User: One residue stands out on this target: a tyrosine, the only one in its sequence, lying on a helix among mostly greasy neighbors. The target is a DUF721 domain-containing protein from the Bacteroidota/Chlorobiota group, and the binder is a minibinder of 81 residues.
Target sequence: MLSGFKSIKEVFENEPKLRGIRSVVKESLAVYDFFIIFPEFKKAVIPQKVEKKRLFLKIENPVWRNELKFKETEIVKKINSHFKTEIIKWIKFIS
Starting binder: SPEEIEKQRVKELREIFDLIIKLIRFNKKMVKETGSPLFAKSVKELIQAFKDFKQWVKEEFKGPAFDNLLKEKQKKLKKAM

Computed backbone of the complex, before any changes:
Amino acid sequence: MLSGFKSIKEVFENEPKLRGIRSVVKESLAVYDFFIIFPEFKKAVIPQKVEKKRLFLKIENPVWRNELKFKETEIVKKINSHFKTEIIKWIKFIS
Amino acid sequence: SPEEIEKQRVKELREIFDLIIKLIRFNKKMVKETGSPLFAKSVKELIQAFKDFKQWVKEEFKGPAFDNLLKEKQKKLKKAM
Repeated sequence: MLSGFKSIKEVFENEPKLRGIRSVVKESLAVYDFFIIFPEFKKAVIPQKVEKKRLFLKIENPVWRNELKFKETEIVKKINSHFKTEIIKWIKFIS
Repeated sequence: SPEEIEKQRVKELREIFDLIIKLIRFNKKMVKETGSPLFAKSVKELIQAFKDFKQWVKEEFKGPAFDNLLKEKQKKLKKAM
């Protein structure tokens, strides 16, 4: 590996000028990857957006919404583990 | 070699552009399927991210291979819209 050359992937992850772009992409990718992380939620939960470290989940069924509120910490941890960084801190449950 | 480094950089830049376009397509589909303004907001932010990334590439990478990449991805974005 040539130590004097940075890969574009490394530059994208670390370049300060790209911080805004990286944030928007990672937030959208979290929504895109949600059903990879939680395939069991496919018909019950619609992830909407990550904004200011809040994941918005639309859940029309109140039984599901209450169940997932009790699992909020577990859901947050699993998503952040998937991305290997804290991209969300909490979940906003909407109907 | 310099040619191999350039080809690898073009490839990696292409992957990032393609990811942004994929996310735009996904969010546009979700607007259509759900009507949610949050997905529409994500489309707008991703289009701006595309434009900002294109400008950064234009400033940091010189040569016809990079110019051709930018033209190709602008056309691909227009088709995704």
What does the starting binder do around that tyrosine, and how far can the answers be trusted?

Expert: Everything here, structures and binding outcomes alike, is computed; nothing has been measured. In the model, the target's Tyr32 meets the binder's Lys22, Leu23 and Phe26, all on helix 1. That helix runs on past the target's Val25 and Phe12 to Ile8. Helix 2 covers Val24, Ile21 and Leu18 with Leu46, Ala49, Phe53 and Trp56, while its early residues reach the strand segment around Gln48 and Lys49. Each variant below is compared with the running best, which at first is the starting binder.

User: Quick question: are leucine 13 to lysine and serine 36 to alanine, made together, predicted to help the binder bind better?

Expert: Leu13, on helix 1, packs against the target's Ile8, and Ser36, in the loop between the helices, hydrogen-bonds to Gln48. No, this variant is predicted to bind worse, so the running best stays. Neither new residue keeps a steady contact with the target, and Glu12 also loses its hold on Ile8. A charged lysine is probably a poor partner for greasy Ile8, though the pair can't be separated.

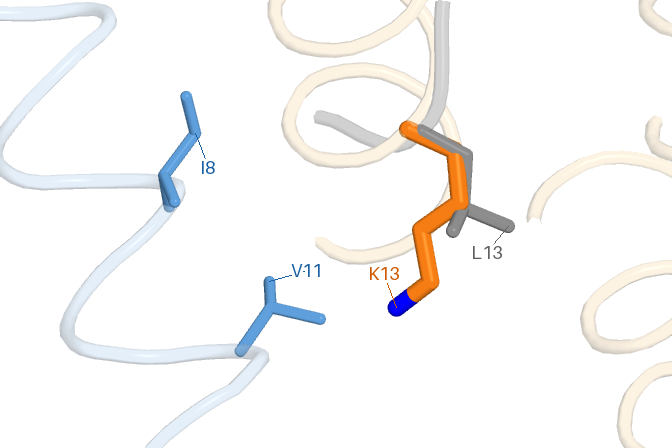
Leucine 13 to lysine near the target's Ile8 and Val11, with the old side chain gray, the new one orange and the target's residues blue. The close-ups each come from a single predicted structure, whose polar contacts are dashed; the discussion ignores those that don't recur across predictions.

User: Assess whether leucine 19 to phenylalanine with leucine 38 to phenylalanine damages binding.

Expert: Leu19, on helix 1, packs on the target's Val25 and Leu29. Leu38, at the start of helix 2, covers Gln48, Lys49 and Phe56. The damage is predicted to be real: binding suffers, and the running best is kept. Phe19 holds the same contacts, but Phe38 shifts to Val31, Ile46, Pro47 and Gln48, leaving Lys49 and Phe56. The hydrogen bond from Ser36 to Gln48 goes too. The larger rings may be hard to fit without disturbing their neighbors; which one matters more is unresolved.

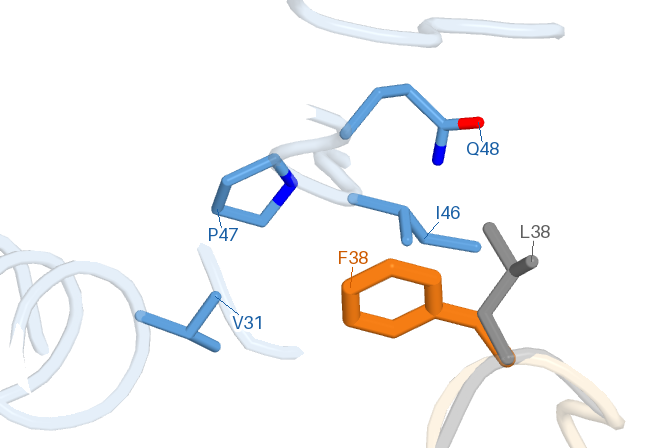
Leucine 38 to phenylalanine, with the old binder laid onto the new pose, near the target's Val31, Ile46, Pro47 and Gln48.

User: Choose one label for arginine 9 to glutamine plus lysine 41 to glutamate: beneficial, detrimental or neutral.

Expert: Arg9, on helix 1, rests on the target's Ile8. Lys41, on helix 2, packs on Lys49 and forms a salt bridge with Glu51. The predicted label is beneficial, and both mutations are carried forward into a new running best. Gln9 still rests on Ile8, and Glu41 still packs on Lys49 but now sits near the like-charged Glu51. Glu12 adds a hydrogen bond to the backbone of the target's Lys9. A less positive binder may suit a site containing several lysines, but the lost salt bridge means the contacts don't fully explain the gain.

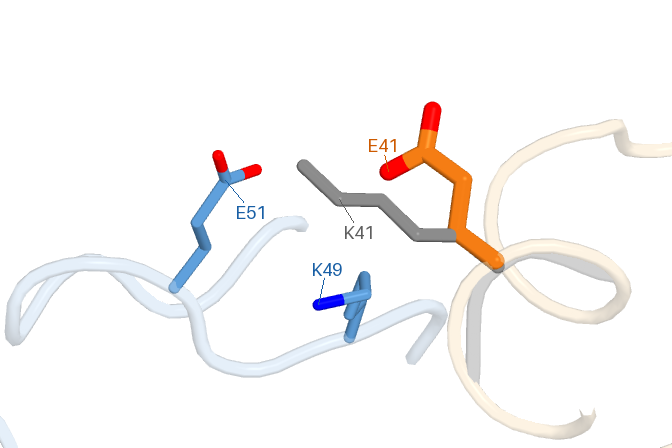
Lysine 41 to glutamate beside the target's Lys49 and Glu51.

User: Is the version with leucine 38 to glutamine and phenylalanine 61 to leucine a better binder than the running best?

Expert: Leu38 covers the target's Gln48, Lys49 and Phe56, while Phe61, in the loop after helix 2, packs on Ile8. No, it is predicted to be the poorer binder, and it is set aside. Gln38 keeps only Gln48, and Leu61 makes only slight contact with Ile8. Ser36 again loses its hydrogen bond to Gln48. Polar glutamine is likely a weaker match for Phe56 than leucine, but the mutation at 61 may share the blame.

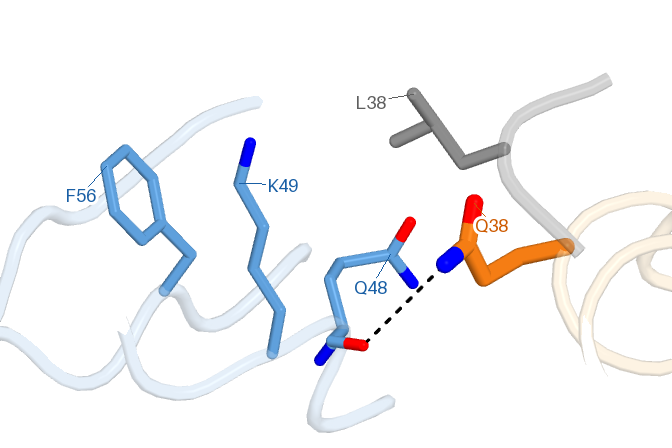
Leucine 38 to glutamine near the target's Gln48, Lys49 and Phe56.

User: Would glutamate 45 to arginine and aspartate 52 to glutamate make the binder better?

Expert: Glu45, on helix 2, packs on the target's Val24 and forms a salt bridge with Lys49, although the target's like-charged Glu27 is close by. Asp52, further along, packs on Ile21. Probably not; the variant is predicted to be worse, and the running best holds. Arg45 stays on Val24 and pairs with Glu27 instead, Glu41 takes up the salt bridge with Lys49, and Glu52 remains on Ile21. The binder's Asn27 loses its hydrogen bond to Ser28. Charge pairing is exchanged rather than simply lost, so the contacts give no clear reason.

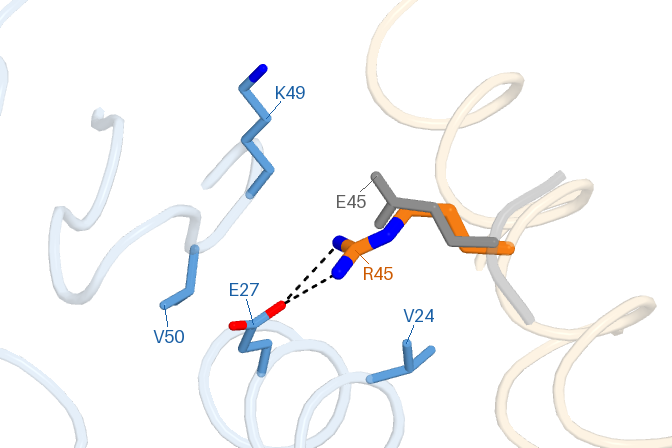
Glutamate 45 to arginine among the target's Val24, Glu27, Lys49 and Val50.

User: Report the expected outcome of glutamine 9 to asparagine with phenylalanine 26 to valine, relative to the running best.

Expert: Gln9 lies on the target's Ile8. Phe26, near the end of helix 1, packs on Val31 and Tyr32. Binding is likely impaired, by this prediction, and neither mutation is kept. Asn9 still touches Ile8, while Val26 keeps Tyr32 but loses Val31. The shorter valine probably covers less of this greasy patch, though the change at 9 isn't ruled out as a cause.

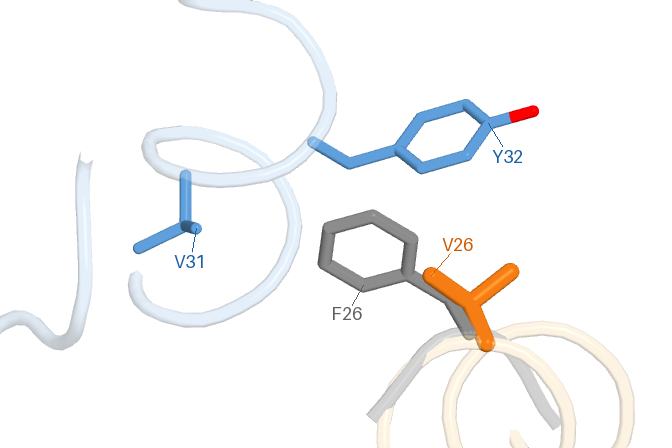
Phenylalanine 26 to valine near the target's Val31 and Tyr32.

User: Quick question: does predicted binding go up with asparagine 27 to phenylalanine and phenylalanine 39 to histidine?

Expert: Asn27, on helix 1, hydrogen-bonds to the target's Ser28. Phe39, on helix 2, packs on Gln48. Yes, binding is predicted to go up, and both mutations join the running best. Phe27 now packs on Ser28 and Val31, while His39 stays on Gln48 and hydrogen-bonds to the backbone of Pro47. A plausible reading is that a greasy ring suits Val31 and a polar one suits the strand's backbone, but the two effects aren't separated.

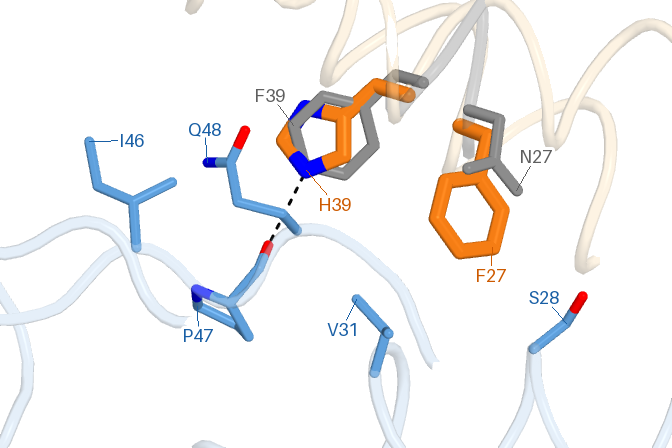
Asparagine 27 to phenylalanine and phenylalanine 39 to histidine near the target's Ser28, Val31, Ile46, Pro47 and Gln48.

User: Assess whether histidine 39 to arginine, with glutamate 45 to aspartate, harms binding.

Expert: His39 hydrogen-bonds to the backbone of the target's Pro47 and packs on Gln48. Glu45 packs on Val24 and forms a salt bridge with Lys49. It does harm binding, according to the prediction, so the running best is unchanged. Yet Arg39 and Asp45 keep all of those contacts, and Glu41 even gains a salt bridge with Lys49. The contacts don't explain this loss.

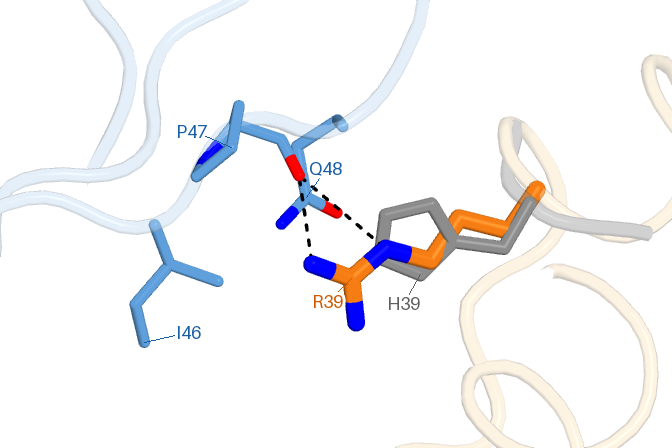
Histidine 39 to arginine near the target's Ile46, Pro47 and Gln48.

User: Beneficial, detrimental or neutral: glutamine 9 to alanine with phenylalanine 61 to tyrosine?

Expert: Gln9 and Phe61 both lie against the target's Ile8, one from helix 1 and the other from the loop after helix 2. Neutral is the predicted label, and the running best is retained. Ala9 and Tyr61 both still pack on Ile8, and Trp56 gains a contact with Glu15. Tyrosine keeps the aromatic ring of phenylalanine, which may be why the swap is tolerated.

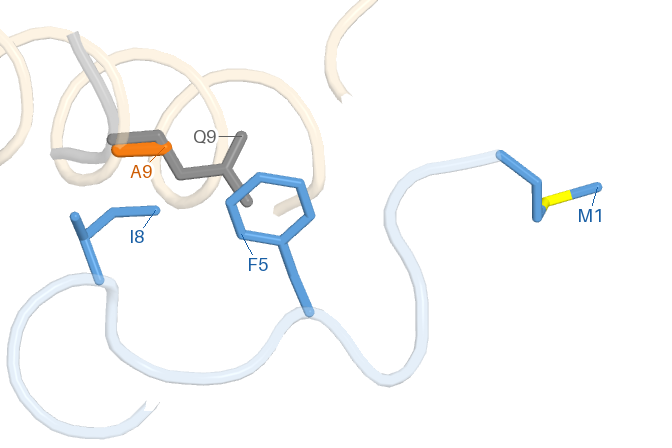
Glutamine 9 to alanine near the target's Met1, Phe5 and Ile8.

User: Is the version with proline 2 to glutamate and lysine 44 to glutamate predicted to be a better binder than the running best?

Expert: Pro2, at the start of helix 1, and Lys44, on helix 2, have no steady contact with the target. No, the two versions are predicted to be on par, and the running best stays in place. The new glutamates don't reach the target either. Glu41 shifts from packing on Lys49 to a salt bridge with it. Positions this far from the interface probably have little direct influence on it.

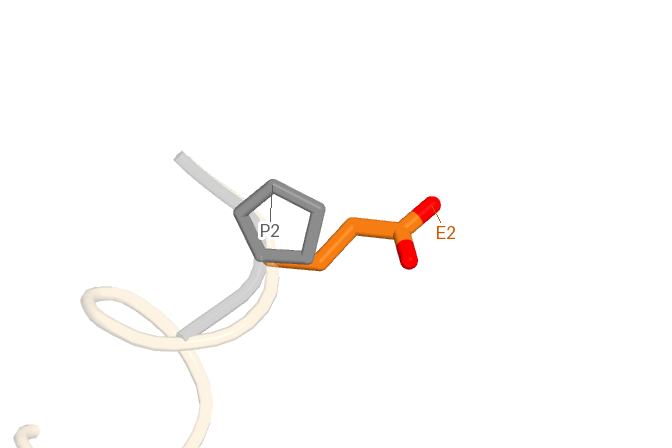
Proline 2 to glutamate, with no target residue close enough to be drawn.

User: Would glutamate 12 to leucine and phenylalanine 26 to leucine improve the binder?

Expert: Glu12, on helix 1, packs on the target's Ile8 and hydrogen-bonds to the backbone of Ile8 and Lys9. Phe26 packs on Val31 and Tyr32. Probably not; the prediction is weaker binding, and the running best remains. Leu12 still packs on Ile8 but cannot make those side-chain hydrogen bonds, and Leu26 keeps only Tyr32. Lys22 and Leu23 also lose Tyr32. The missing hydrogen bonds are a likely part of the cost, though not a proven one.

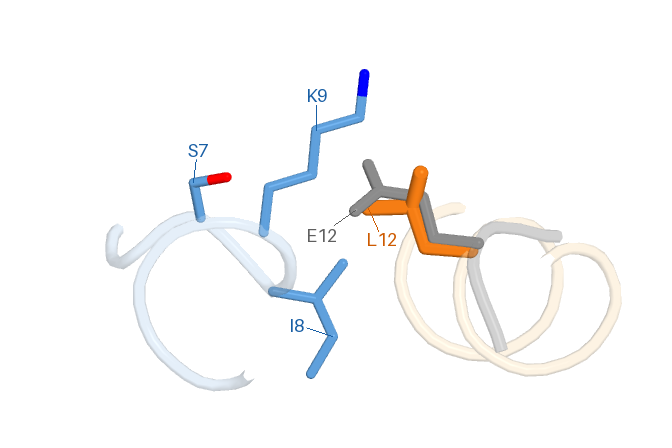
Glutamate 12 to leucine near the target's Ser7, Ile8 and Lys9.

User: What is the expected outcome of isoleucine 5 to glutamate plus glutamate 60 to glutamine, relative to the running best?

Expert: Ile5, near the start of helix 1, packs on the target's Phe5. Glu60, at the end of helix 2, just brushes Lys17. The outcome is likely comparable, as predicted, so neither mutation is adopted. Glu5 still packs on Phe5, Gln60 has no steady contact, and Trp56 gains one with Glu15. This edge of the interface seems to tolerate a change in polarity, perhaps because the contact with Phe5 survives.

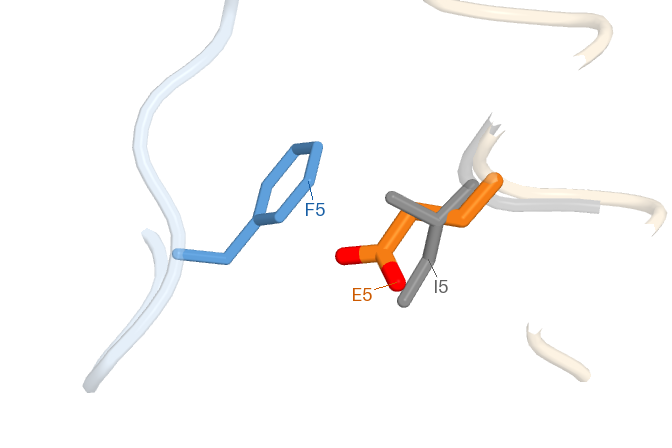
Isoleucine 5 to glutamate beside the target's Phe5.

User: Quick question: are phenylalanine 27 to alanine and leucine 46 to valine predicted to give tighter binding?

Expert: Phe27 packs on the target's Ser28 and Val31. Leu46, on helix 2, packs on Val24 and Ser28. No, the variant is predicted to bind worse, and the running best is kept. Ala27 has no steady contact, and Val46 keeps Val24 but not Ser28. Both side chains are smaller, so lost greasy coverage is a reasonable inference, with the shares unknown.

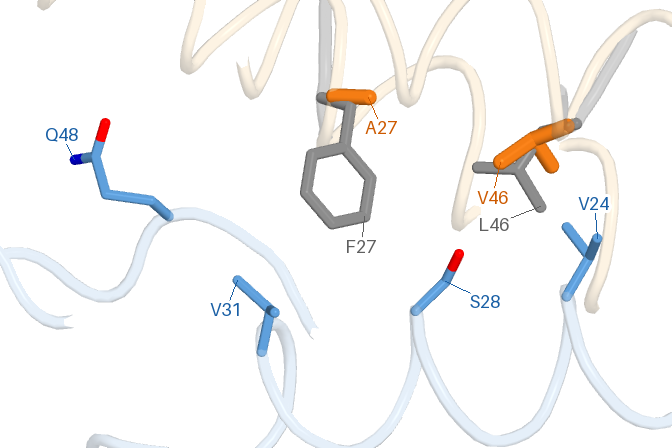
Phenylalanine 27 to alanine and leucine 46 to valine near the target's Val24, Ser28, Val31 and Gln48.

User: Does glutamine 9 to alanine damage binding when it is paired with alanine 49 to glycine?

Expert: Gln9 packs on the target's Ile8, and Ala49, on helix 2, packs on Ile21. It doesn't; binding is predicted to be stable, and the running best carries on unchanged. Ala9 stays on Ile8, while Gly49 has only a marginal contact with Ile21. Asp52 and Phe53 lose Ile21 as well, while Ile20 moves onto it from Val25. That rearrangement might offset the losses, but the contacts alone don't show why binding holds.

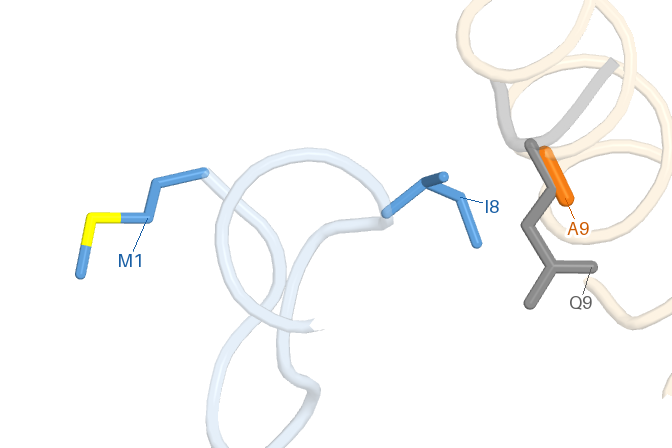
Glutamine 9 to alanine near the target's Met1 and Ile8.

User: Pick a label for glutamate 15 to aspartate with phenylalanine 26 to arginine: beneficial, detrimental or neutral.

Expert: Glu15, on helix 1, is only marginally in contact with the target's Lys9, and Phe26 packs on Val31 and Tyr32. The predicted label is neutral, so the running best stands. Asp15 has no steady contact. Arg26 keeps Tyr32 but not Val31, which Met30 now covers. Arginine's long side chain may let it stay on the tyrosine despite its charge.

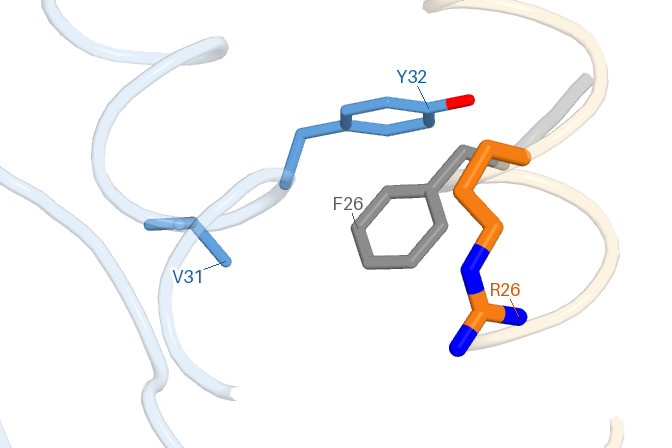
Phenylalanine 26 to arginine near the target's Val31 and Tyr32.

User: Is the variant with threonine 34 to alanine and leucine 46 to tyrosine a better binder than the running best?

Expert: Thr34, at the end of helix 1, grazes the target's Ile46, and Leu46 packs on Val24 and Ser28. No, it is predicted to be a far poorer binder, and it is rejected. Tyr46 keeps both contacts and even adds a hydrogen bond to Ser28. But Leu19 and Leu23 lose Leu29, and Ile20 loses Val25. Tyrosine's bulk may be pushing the helices out of their close fit, though Ala34 changed at the same time.

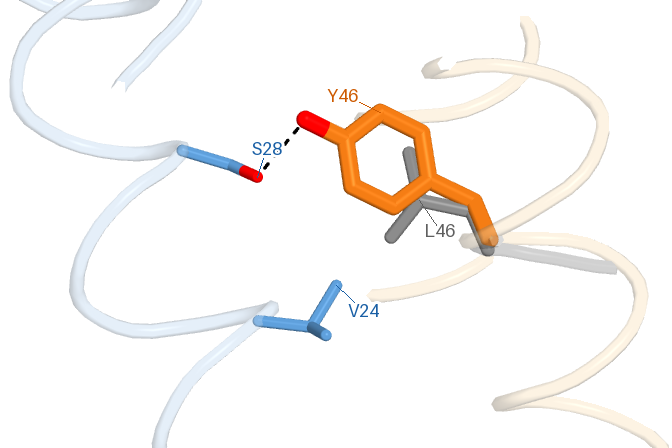
Leucine 46 to tyrosine near the target's Val24 and Ser28.

User: Would leucine 23 to histidine and phenylalanine 26 to methionine make the binder better?

Expert: Leu23, on helix 1, packs on the target's Val25, Ser28, Leu29 and Tyr32, and Phe26 packs on Val31 and Tyr32. Probably not; it looks much worse in the prediction, and the running best survives. His23 gains a hydrogen bond to Ser28 but loses Tyr32, and Met26 loses Val31. Leu19, Ile20 and Lys22 each lose a contact too. Polar histidine is probably a poor fit for such a greasy spot, though the mutation at 26 may contribute.

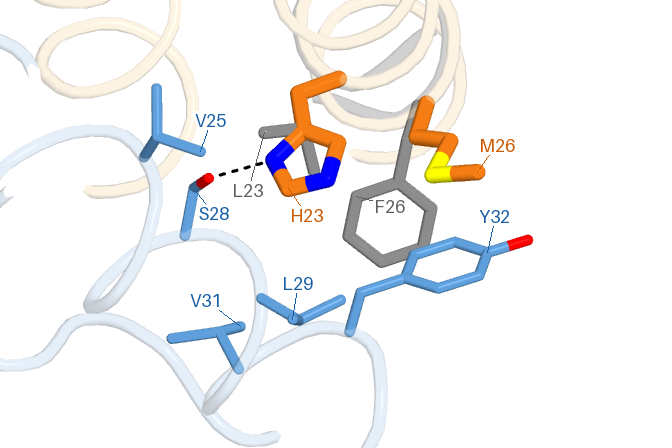
Leucine 23 to histidine and phenylalanine 26 to methionine near the target's Val25, Ser28, Leu29, Val31 and Tyr32.

User: Which design is the overall best, and what does this target want from a binder?

Expert: The overall best is the starting binder with arginine 9 to glutamine, lysine 41 to glutamate, asparagine 27 to phenylalanine and phenylalanine 39 to histidine. It is predicted to bind far better than the start.
Final binder: SPEEIEKQQVKELREIFDLIIKLIRFFKKMVKETGSPLHAESVKELIQAFKDFKQWVKEEFKGPAFDNLLKEKQKKLKKAM

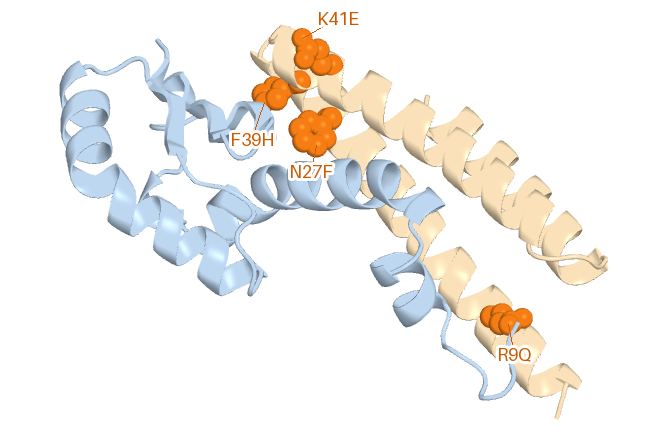
The whole final complex, with the target pale blue, the binder pale orange and the side chains that differ from the start shown as orange spheres.

The predictions favor a greasy core whose side chains fit closely. On the binder, Leu23 and Leu46 sit over the target's Val24, Val25, Ser28 and Leu29, and the variants that replace either one all lose, even when a new hydrogen bond forms. Leu19 and Leu13 also appear only in losing variants when changed. Ile16, Phe53 and Trp56 make greasy contacts too, but were never varied.

Near Val31, a phenylalanine at 27 is favored and alanine is not. Position 26, over Tyr32, is less clear: valine, leucine and methionine appear in losing pairs, yet arginine is tolerated.

Along the strand segment, leucine suits position 38 better than phenylalanine or glutamine, and histidine at 39 looks better than arginine. Glutamates at 41 and 45 sit well near Lys49. At the other end, Glu12 seems worth keeping for its hydrogen bonds to the target's backbone, while positions 5 and 9 are more forgiving.

What to avoid, then, is charge or extra bulk in the core, and short side chains where greasy coverage is needed. Because every variant carries paired mutations, these lessons remain expectations, not proof about any single residue.